# Mutating a minibinder against a bacterial HicB family protein

The target was a bacterial HicB family protein, or possibly one domain of it: MKTSDRYLKIVEWSEEDQCYVGTCPGLMLGGIHGDEEAKVYRELCQVVEEWIDIYEQDGEPLPEATAGREYSGKFVVRVGQDLHKALAIGAMRHGESLNEHCVHLLREERARYGENKRAQRISGRARPSRKR

The starting design was a 93-residue minibinder: MSRGKSAAELADEFFELDSSRREILVRRLRRAFDPEFAEAVGEEIAARLARDPRKRLPRSRRRAADDDLVEVLPGRASPEQVARLERLGFRVR

Computed backbone of the complex, before any changes:
């Protein structure tokens, strides 16, 4: 397993730039772009290796690994007083805990995001999907 | 002395690079083994951007290397740092 395997590599289509863009969050600055997804991925892998070499040459510690990271399922969000109150009232209305209510809402938004991304790929021009 | 790449030639190559490779070049230039050469490259790139700002990569949402290029690293480079700059096409004296 190479050191570079520890870092997420993302290649995705950019509507703004009308090309594929490859990035490696947390490790690499900037991106690699091009018209062919597979070529962008190969070049991304090469540039990630160059970034790792730079960290070693500069005597800097590598950033924390981003691939295969374990997630506890716990985190803290500071939502402000107004949203906190709205979420607490919403939880009471649904007969569930604040945590259960928040998880439900987050799961709904994640599903909506996934549907919007698939629609973007099929239609070539995405529209935000909002449920009323 | 054999002729390596000049500051102008390296600036030409800089503008052909993707934004991440521009960031790599800036970082290596900041660690440059020859501060005068690194400054000459930075000055050449800055001058070209001043004449034509469209040479920046317009889609880079991360700070582009071309916006931050002109820092020159102090001190003398090790032989390994020299070899690395030469692989990037810098002329190191």
């Amino acid at each position: 397993m190479k050191t570079s395997d520890r870092y997420l590599k993302i290649v995705e289509w950019s509507e703004e730039d009308q090309c594929y863009v490859g990035t490696c969050p947390g490790l690499m600055l900037g991106g690699i772009h091009g018209d062919e997804e597979a070529k962008v991925y190969r070049e991304l892998c090469q540039v990630v290796e160059e970034w790792i070499d730079i960290y070693e040459q500069d005597g800097e510690p590598l950033p924390e690994a981003t691939a295969g990271r374990e997630y506890s399922g716990k985190f803290v969000v500071r939502v402000g007083q107004d949203l906190h109150k709205a979420l607490a009232i919403g939880a009471m209305r649904h007969g569930e805990s604040l945590n259960e209510h928040c998880v439900h809402l987050l799961r709904e938004e994640r599903a909506r995001y996934g549907e919007n991304k698939r629609a973007q790929r099929i239609s070539g021009r995405a529209r935000p999907s909002r449920k009323r | 002395m054999s002729r390596g790449k000049s500051a102008a030639e390296l600036a030409d190559e800089f503008f052909e690079l993707d934004s991440s490779r521009r960031e790599i070049l800036v970082r290596r230039l900041r660690r440059a083994f020859d501060p005068e050469f690194a400054e000459a490259v930075g000055e050449e790139i800055a001058a070209r951007l001043a004449r034509d700002p469209r040479k920046r990569l317009p889609r880079s949402r991360r700070r582009a290397a071309d916006d931050d290029l002109v820092e020159v690293l102090p001190g003398r480079a090790s032989p390994e740092q020299v070899a690395r700059l030469e692989r990037l096409g810098f002329r190191v004296r």

Every structure and outcome described here was computed, and none was measured in an experiment.

The binder initially engaged the target mainly through helix 2. At the start of that helix, S19 and S20 hydrogen-bonded to the backbone of a target loop around G31, while neighbouring D18 reached target I32 and H33. In the middle, binder R21, E23 and I24 covered a largely hydrophobic patch that included target L29, V47, W51 and I54. Further along, binder R27 and R31 formed salt bridges with an acidic edge made of target D58 and E60.

Each round mutated the best design so far, called the reference, and was compared against it.

## Round 1: I24W+L57S

The model said I24W+L57S weakened the interface. Binder I24 had rested against target E50, W51 and I54, whereas loop residue L57 only grazed target H33. The variant had no reliable pose, so its contacts were unknown. Tryptophan may have been too bulky for position 24, although L57S could also have contributed. The starting design remained the reference.

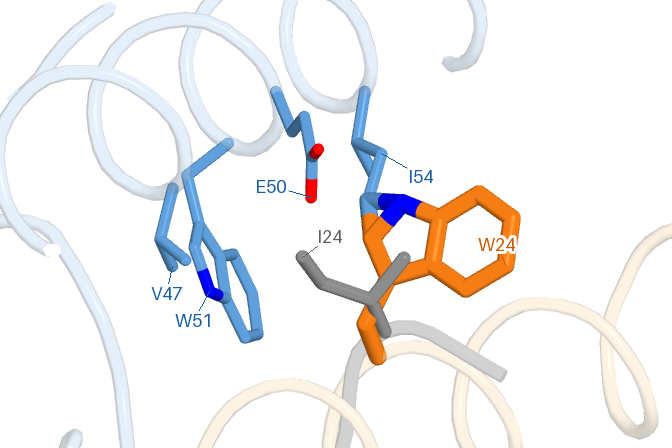
Binder I24W beside target V47, E50, W51 and I54, with the old side chain gray, the new one orange and target residues blue. Here and below, any dashes link polar atoms that lie close in one sampled model; the discussion ignores those that don't recur across predictions.

## Round 2: E23F+V82L

When E23F+V82L was tried, predicted binding rose. Binder E23 had lain against target L29 and W51. F23 kept both partners and added G30, and the pose shifted. An aromatic ring plausibly suited this greasy surface better than a carboxylate, which is costly to shield from water. Position 82, in helix 5, had no lasting target contact before or after, but its share was not isolated. Both mutations were carried forward.

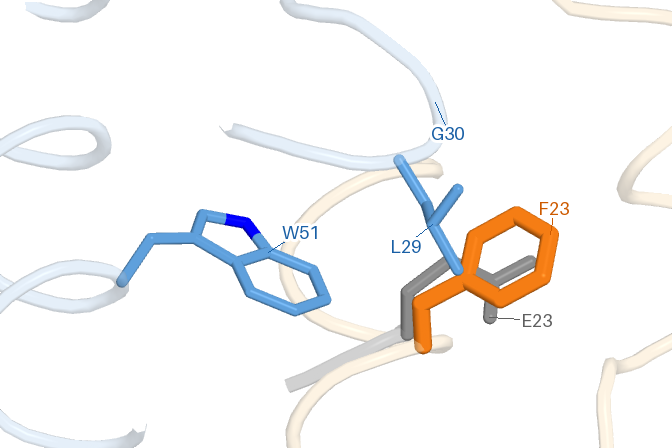
Binder E23F beside target L29, G30 and W51.

## Round 3: S20H+R28F

The S20H+R28F variant was predicted to bind far less tightly than the reference. Binder S20 had hydrogen-bonded to target W51 and the backbone of L29 and G31. R28, also in helix 2, had touched target I54 and hydrogen-bonded to Q57. No trustworthy pose emerged. Histidine may have crowded the loop, and phenylalanine could not supply arginine's side-chain hydrogen bonds. Neither was kept.

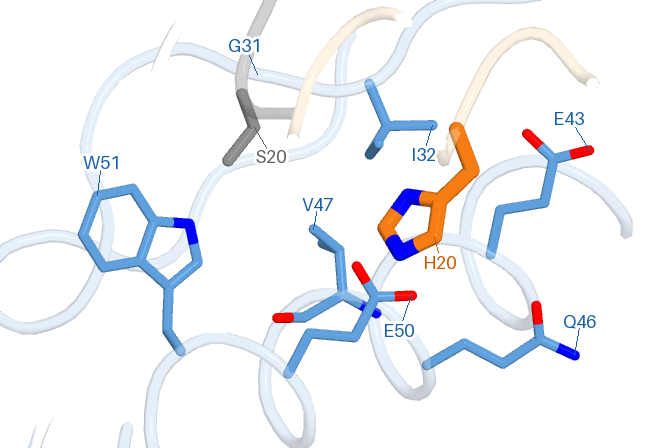
Binder S20H, overlaid on the earlier design's pose, with target G31, I32, V47 and W51 among the residues drawn.

## Round 4: R28I+R31Y

With R28I+R31Y present, modelled binding appeared greatly diminished. In the reference, binder R28 met target I54 and Q57, and R31 formed salt bridges with D58 and E60. The variant could not be placed with confidence and was dropped. Removing two positive charges beside an acidic edge was a likely cause, though their separate costs were unknown.

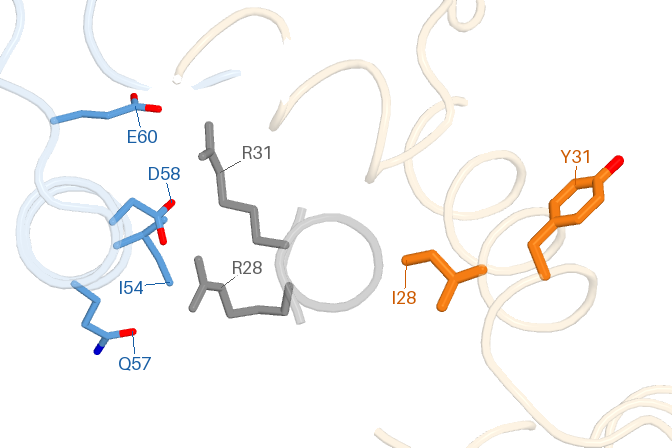
Binder R28I+R31Y, overlaid on the earlier design's pose, with target I54, Q57, D58 and E60.

## Round 5: R21M+F23W

The computed verdict on R21M+F23W was strongly destabilizing for binding. Binder R21 had lain along target V47 and paired with E50, while F23 covered L29, G30 and W51. The new binding geometry was uncertain. Methionine offered length without the charge for a salt bridge, and tryptophan may have overfilled the space that held phenylalanine. The reference stood.

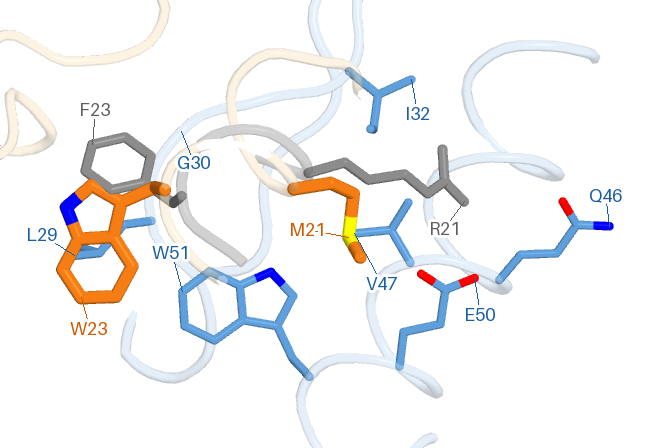
Binder R21M+F23W with target residues including L29, G30, V47, E50 and W51.

## Round 6: R21A+R63V

R21A+R63V in the binder sharply weakened predicted binding. Alanine removed both the reach and the charge that R21 had brought to target V47 and E50. Binder R63, in a loop, had no persistent target contact at this stage. That made position 21 the likelier cause, but there was no dependable pose to check. The pair was discarded.

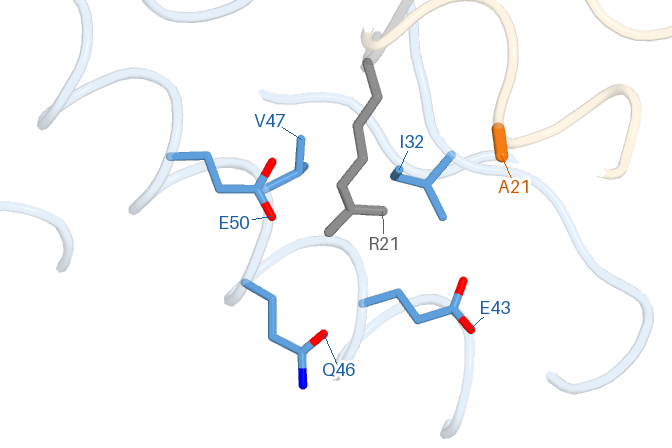
Binder R21A, overlaid on the earlier design's pose, with target I32, E43, Q46, V47 and E50.

## Round 7: S19D+I24V

According to the model, S19D+I24V weakened the interface. Binder S19 had hydrogen-bonded to the backbone of target G31, and I24 had sat against E50, W51 and I54. The variant's placement was unresolved. Aspartate may have been unwelcome near an already acidic site, and valine, one carbon smaller than isoleucine, may have packed more loosely. Neither went forward.

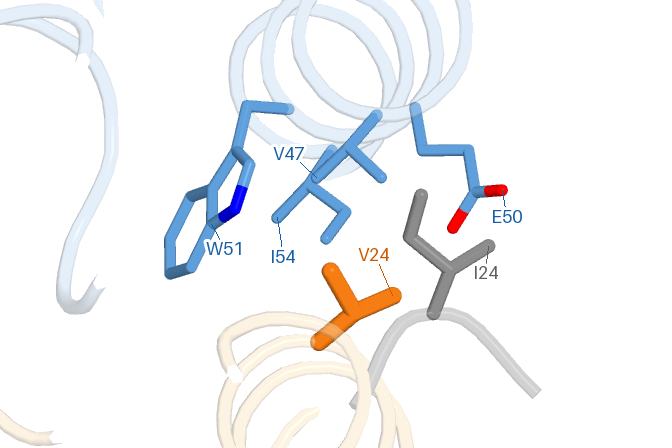
Binder I24V beside target V47, E50, W51 and I54.

## Round 8: L25F+V72L

L25F+V72L was tried next, and binding rose, per the model. Neither position 25 in helix 2 nor position 72 in helix 4 consistently touched the target, before or after. Elsewhere, binder P58 gained a contact with target D17. The larger side chains may have adjusted the binder's own packing, but the contacts offered no direct explanation. This variant became the reference.

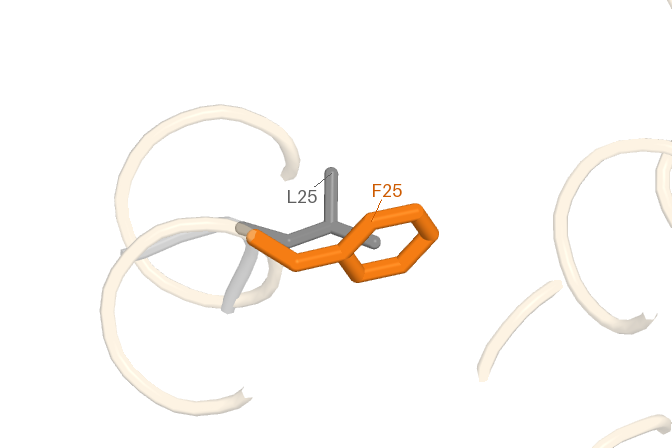
Binder L25F, with no target residue near enough to be drawn.

## Round 9: F23I+L88F

The F23I+L88F complex was predicted to be less tight than the reference. Binder I23 still met target L29 and W51 but no longer G30. In helix 5, F88 settled against target L29, which L88 had only brushed. Binder R27 and R31 both lost their salt bridges to target E60. A branched side chain perhaps seated helix 2 less well than a flat ring, or F88 may have nudged it. Both mutations were left behind.

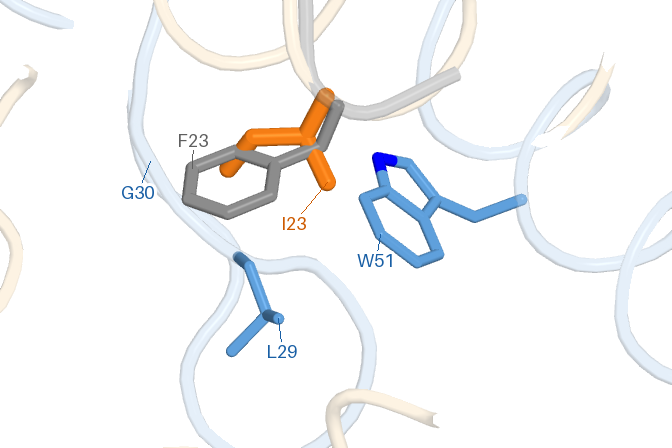
Binder F23I beside target L29, G30 and W51.

## Round 10: I24D+R27M

In the presence of I24D+R27M, computed binding appeared much reduced. Binder I24 had covered target E50, W51 and I54, while R27 leaned on I54 and paired with D58 and E60. The model found no convincing arrangement. Aspartate would have put a negative charge against hydrophobic residues and E50, and methionine could not form the salt bridges, so either may have hurt. The reference was unchanged.

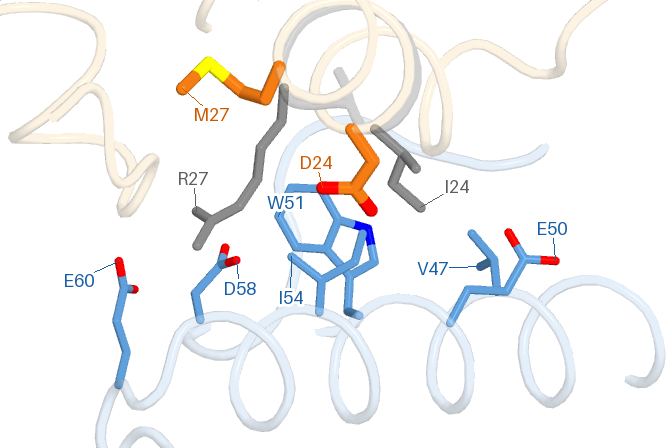
Binder I24D+R27M, overlaid on the earlier design's pose, with target V47, E50, W51, I54, D58 and E60.

## Round 11: S20I+R61Q

For S20I+R61Q, the prediction was a large loss of binding. Binder S20 had nestled against the target loop from M28 to G31, hydrogen-bonding to its backbone and to W51. In a shifted pose, I20 touched only target V47. Binder loop residue R61 had made a salt bridge with target D17 and a hydrogen bond to H33, whereas Q61 held no stable contact.

Binder D18, P58 and R63 also lost their packing against target I32, D17 and G30, respectively. Isoleucine may have pushed the helix away from the target loop, with the missing arginine adding to the cost. The variant was dropped.

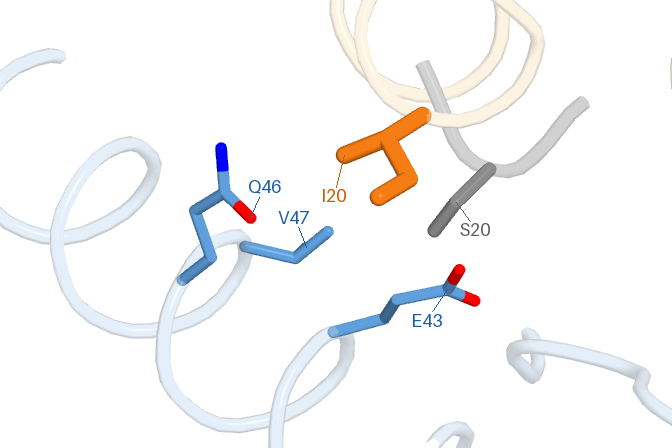
Binder S20I, with the old binder overlaid on the new pose, beside target E43, Q46 and V47.

## Round 12: F23D+E86R

Placing F23D+E86R in the binder greatly weakened modelled binding. F23 had covered target L29, G30 and W51, while E86 in helix 5 had no regular target partner. No reliable pose was available, but exchanging a ring for a short, charged side chain on a hydrophobic patch was the likelier problem. Neither mutation was retained.

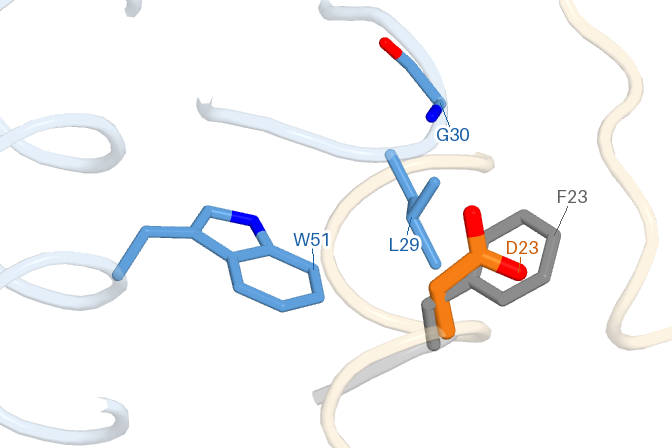
Binder F23D beside target L29, G30 and W51.

## Round 13: S20A+R21W

The model indicated that S20A+R21W weakened the interface. Binder A20 kept the backbone hydrogen bond with target G31 but lost serine's bonds to L29 and W51. W21 spread over target Q46, V47 and E50 and hydrogen-bonded to E43, giving up the E50 salt bridge.

Binder D18 gained packing and hydrogen bonds with target H33, while R31 lost its salt bridge to E60 and R63 left G30. The new contacts apparently did not repay those lost, and the reference stayed.

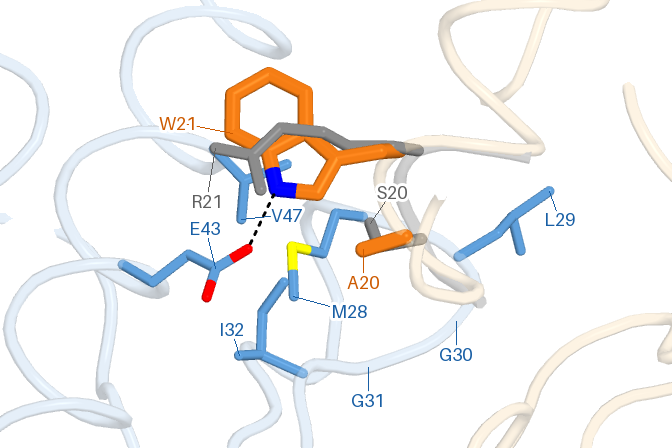
Binder S20A+R21W beside target M28, L29, G30, G31, I32, E43 and V47.

## Round 14: F23L+I24F

When F23L+I24F was tried, predicted binding dropped steeply. Binder F23 and I24 had shared target W51, with F23 extending toward L29 and G30, and I24 toward E50 and I54. The variant had no well-defined pose and was set aside. Both replacements were hydrophobic, which suggested that shape mattered here as well as greasiness.

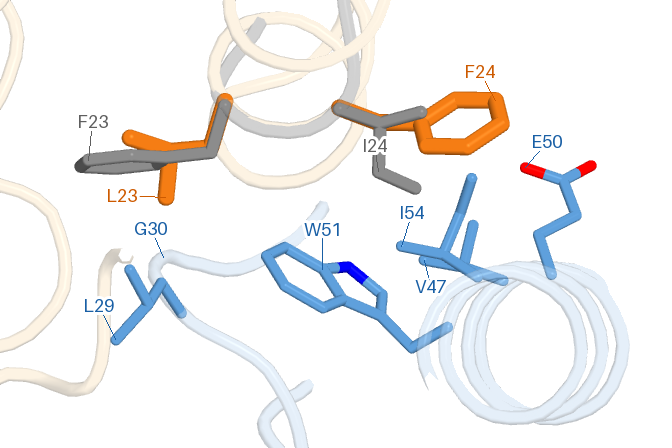
Binder F23L+I24F beside target L29, G30, V47, E50, W51 and I54.

## Round 15: F23D+L57S

The F23D+L57S variant was computed to bind far less tightly than the reference. It removed the binder's ring from target L29, G30 and W51, along with a loop leucine that only skimmed target H33. Its own contacts could not be assigned reliably. F23D had now fared badly with two different partners, which pointed toward the aspartate without isolating it. The pair was rejected.

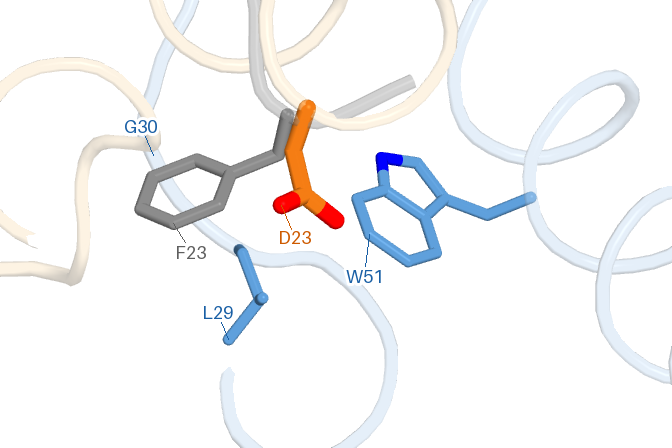
Binder F23D with target L29, G30 and W51.

## Round 16: A47R+P74R

With A47R+P74R present, predicted binding appeared enhanced. Binder positions 47 in helix 3 and 74 in helix 4 had no sustained target contact in either form. Elsewhere, binder R91 gained packing against target E60, while P58 left D17 and R63 left G30. Extra positive charge may have suited the acidic site, or removing proline may have relaxed helix 4, but the contacts did not settle the cause. Both mutations were kept.

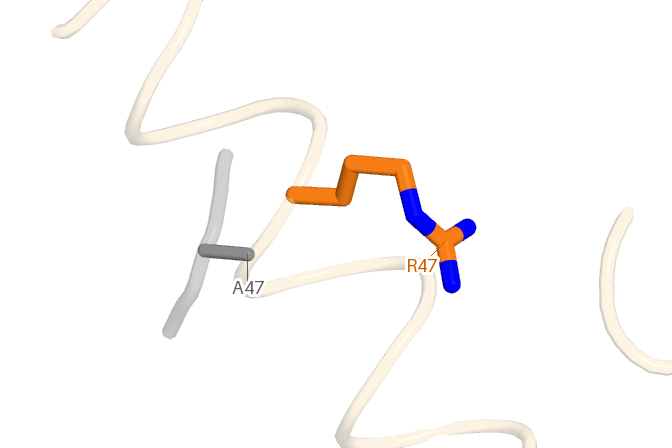
Binder A47R, with no target residue near enough to be drawn.

## The final design

The best design came from round 16 and carried E23F+L25F+A47R+V72L+P74R+V82L: MSRGKSAAELADEFFELDSSRRFIFVRRLRRAFDPEFAEAVGEEIARRLARDPRKRLPRSRRRAADDDLVELLRGRASPEQLARLERLGFRVR

Its predicted binding was far better than that of the starting design, and its interface was modelled with confidence. Of the mutated residues, only F23 steadily touched the target.

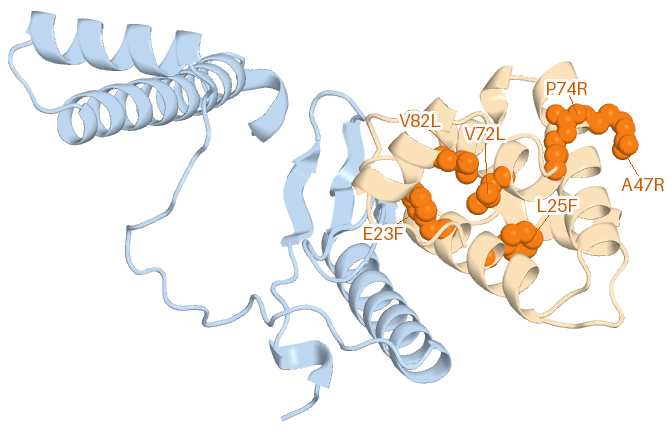
The whole final complex, with the target pale blue, the binder pale orange and side chains that differ from the start as orange spheres.

## What this target wants from a binder

The predictions favored an interface carried by binder helix 2, although paired mutations left each positional preference an inference. At its start, they favored small hydrogen-bonding residues, S19 and S20, against the target loop around G31. In the middle, they favored phenylalanine at 23 over target L29, G30 and W51, and isoleucine at 24 against W51 and I54. Around that core, they favored arginines: R21 for target E50, R27 for D58 and E60, and R31 for D58.

Binder loops added support in the final model. S60 met target E16 and D17, R62 paired with E12 and lay on V21 and T23, F90 touched L29, and R91 paired with E60.

The predictions disfavored variants with bulk at 20, acidic residues at 19, 23 or 24, or neutral replacements for the target-facing arginines of helix 2. Even variants with other hydrophobic residues at 23 or 24 fell behind, suggesting that this site rewarded a closely fitted hydrophobic core bordered by positive charge.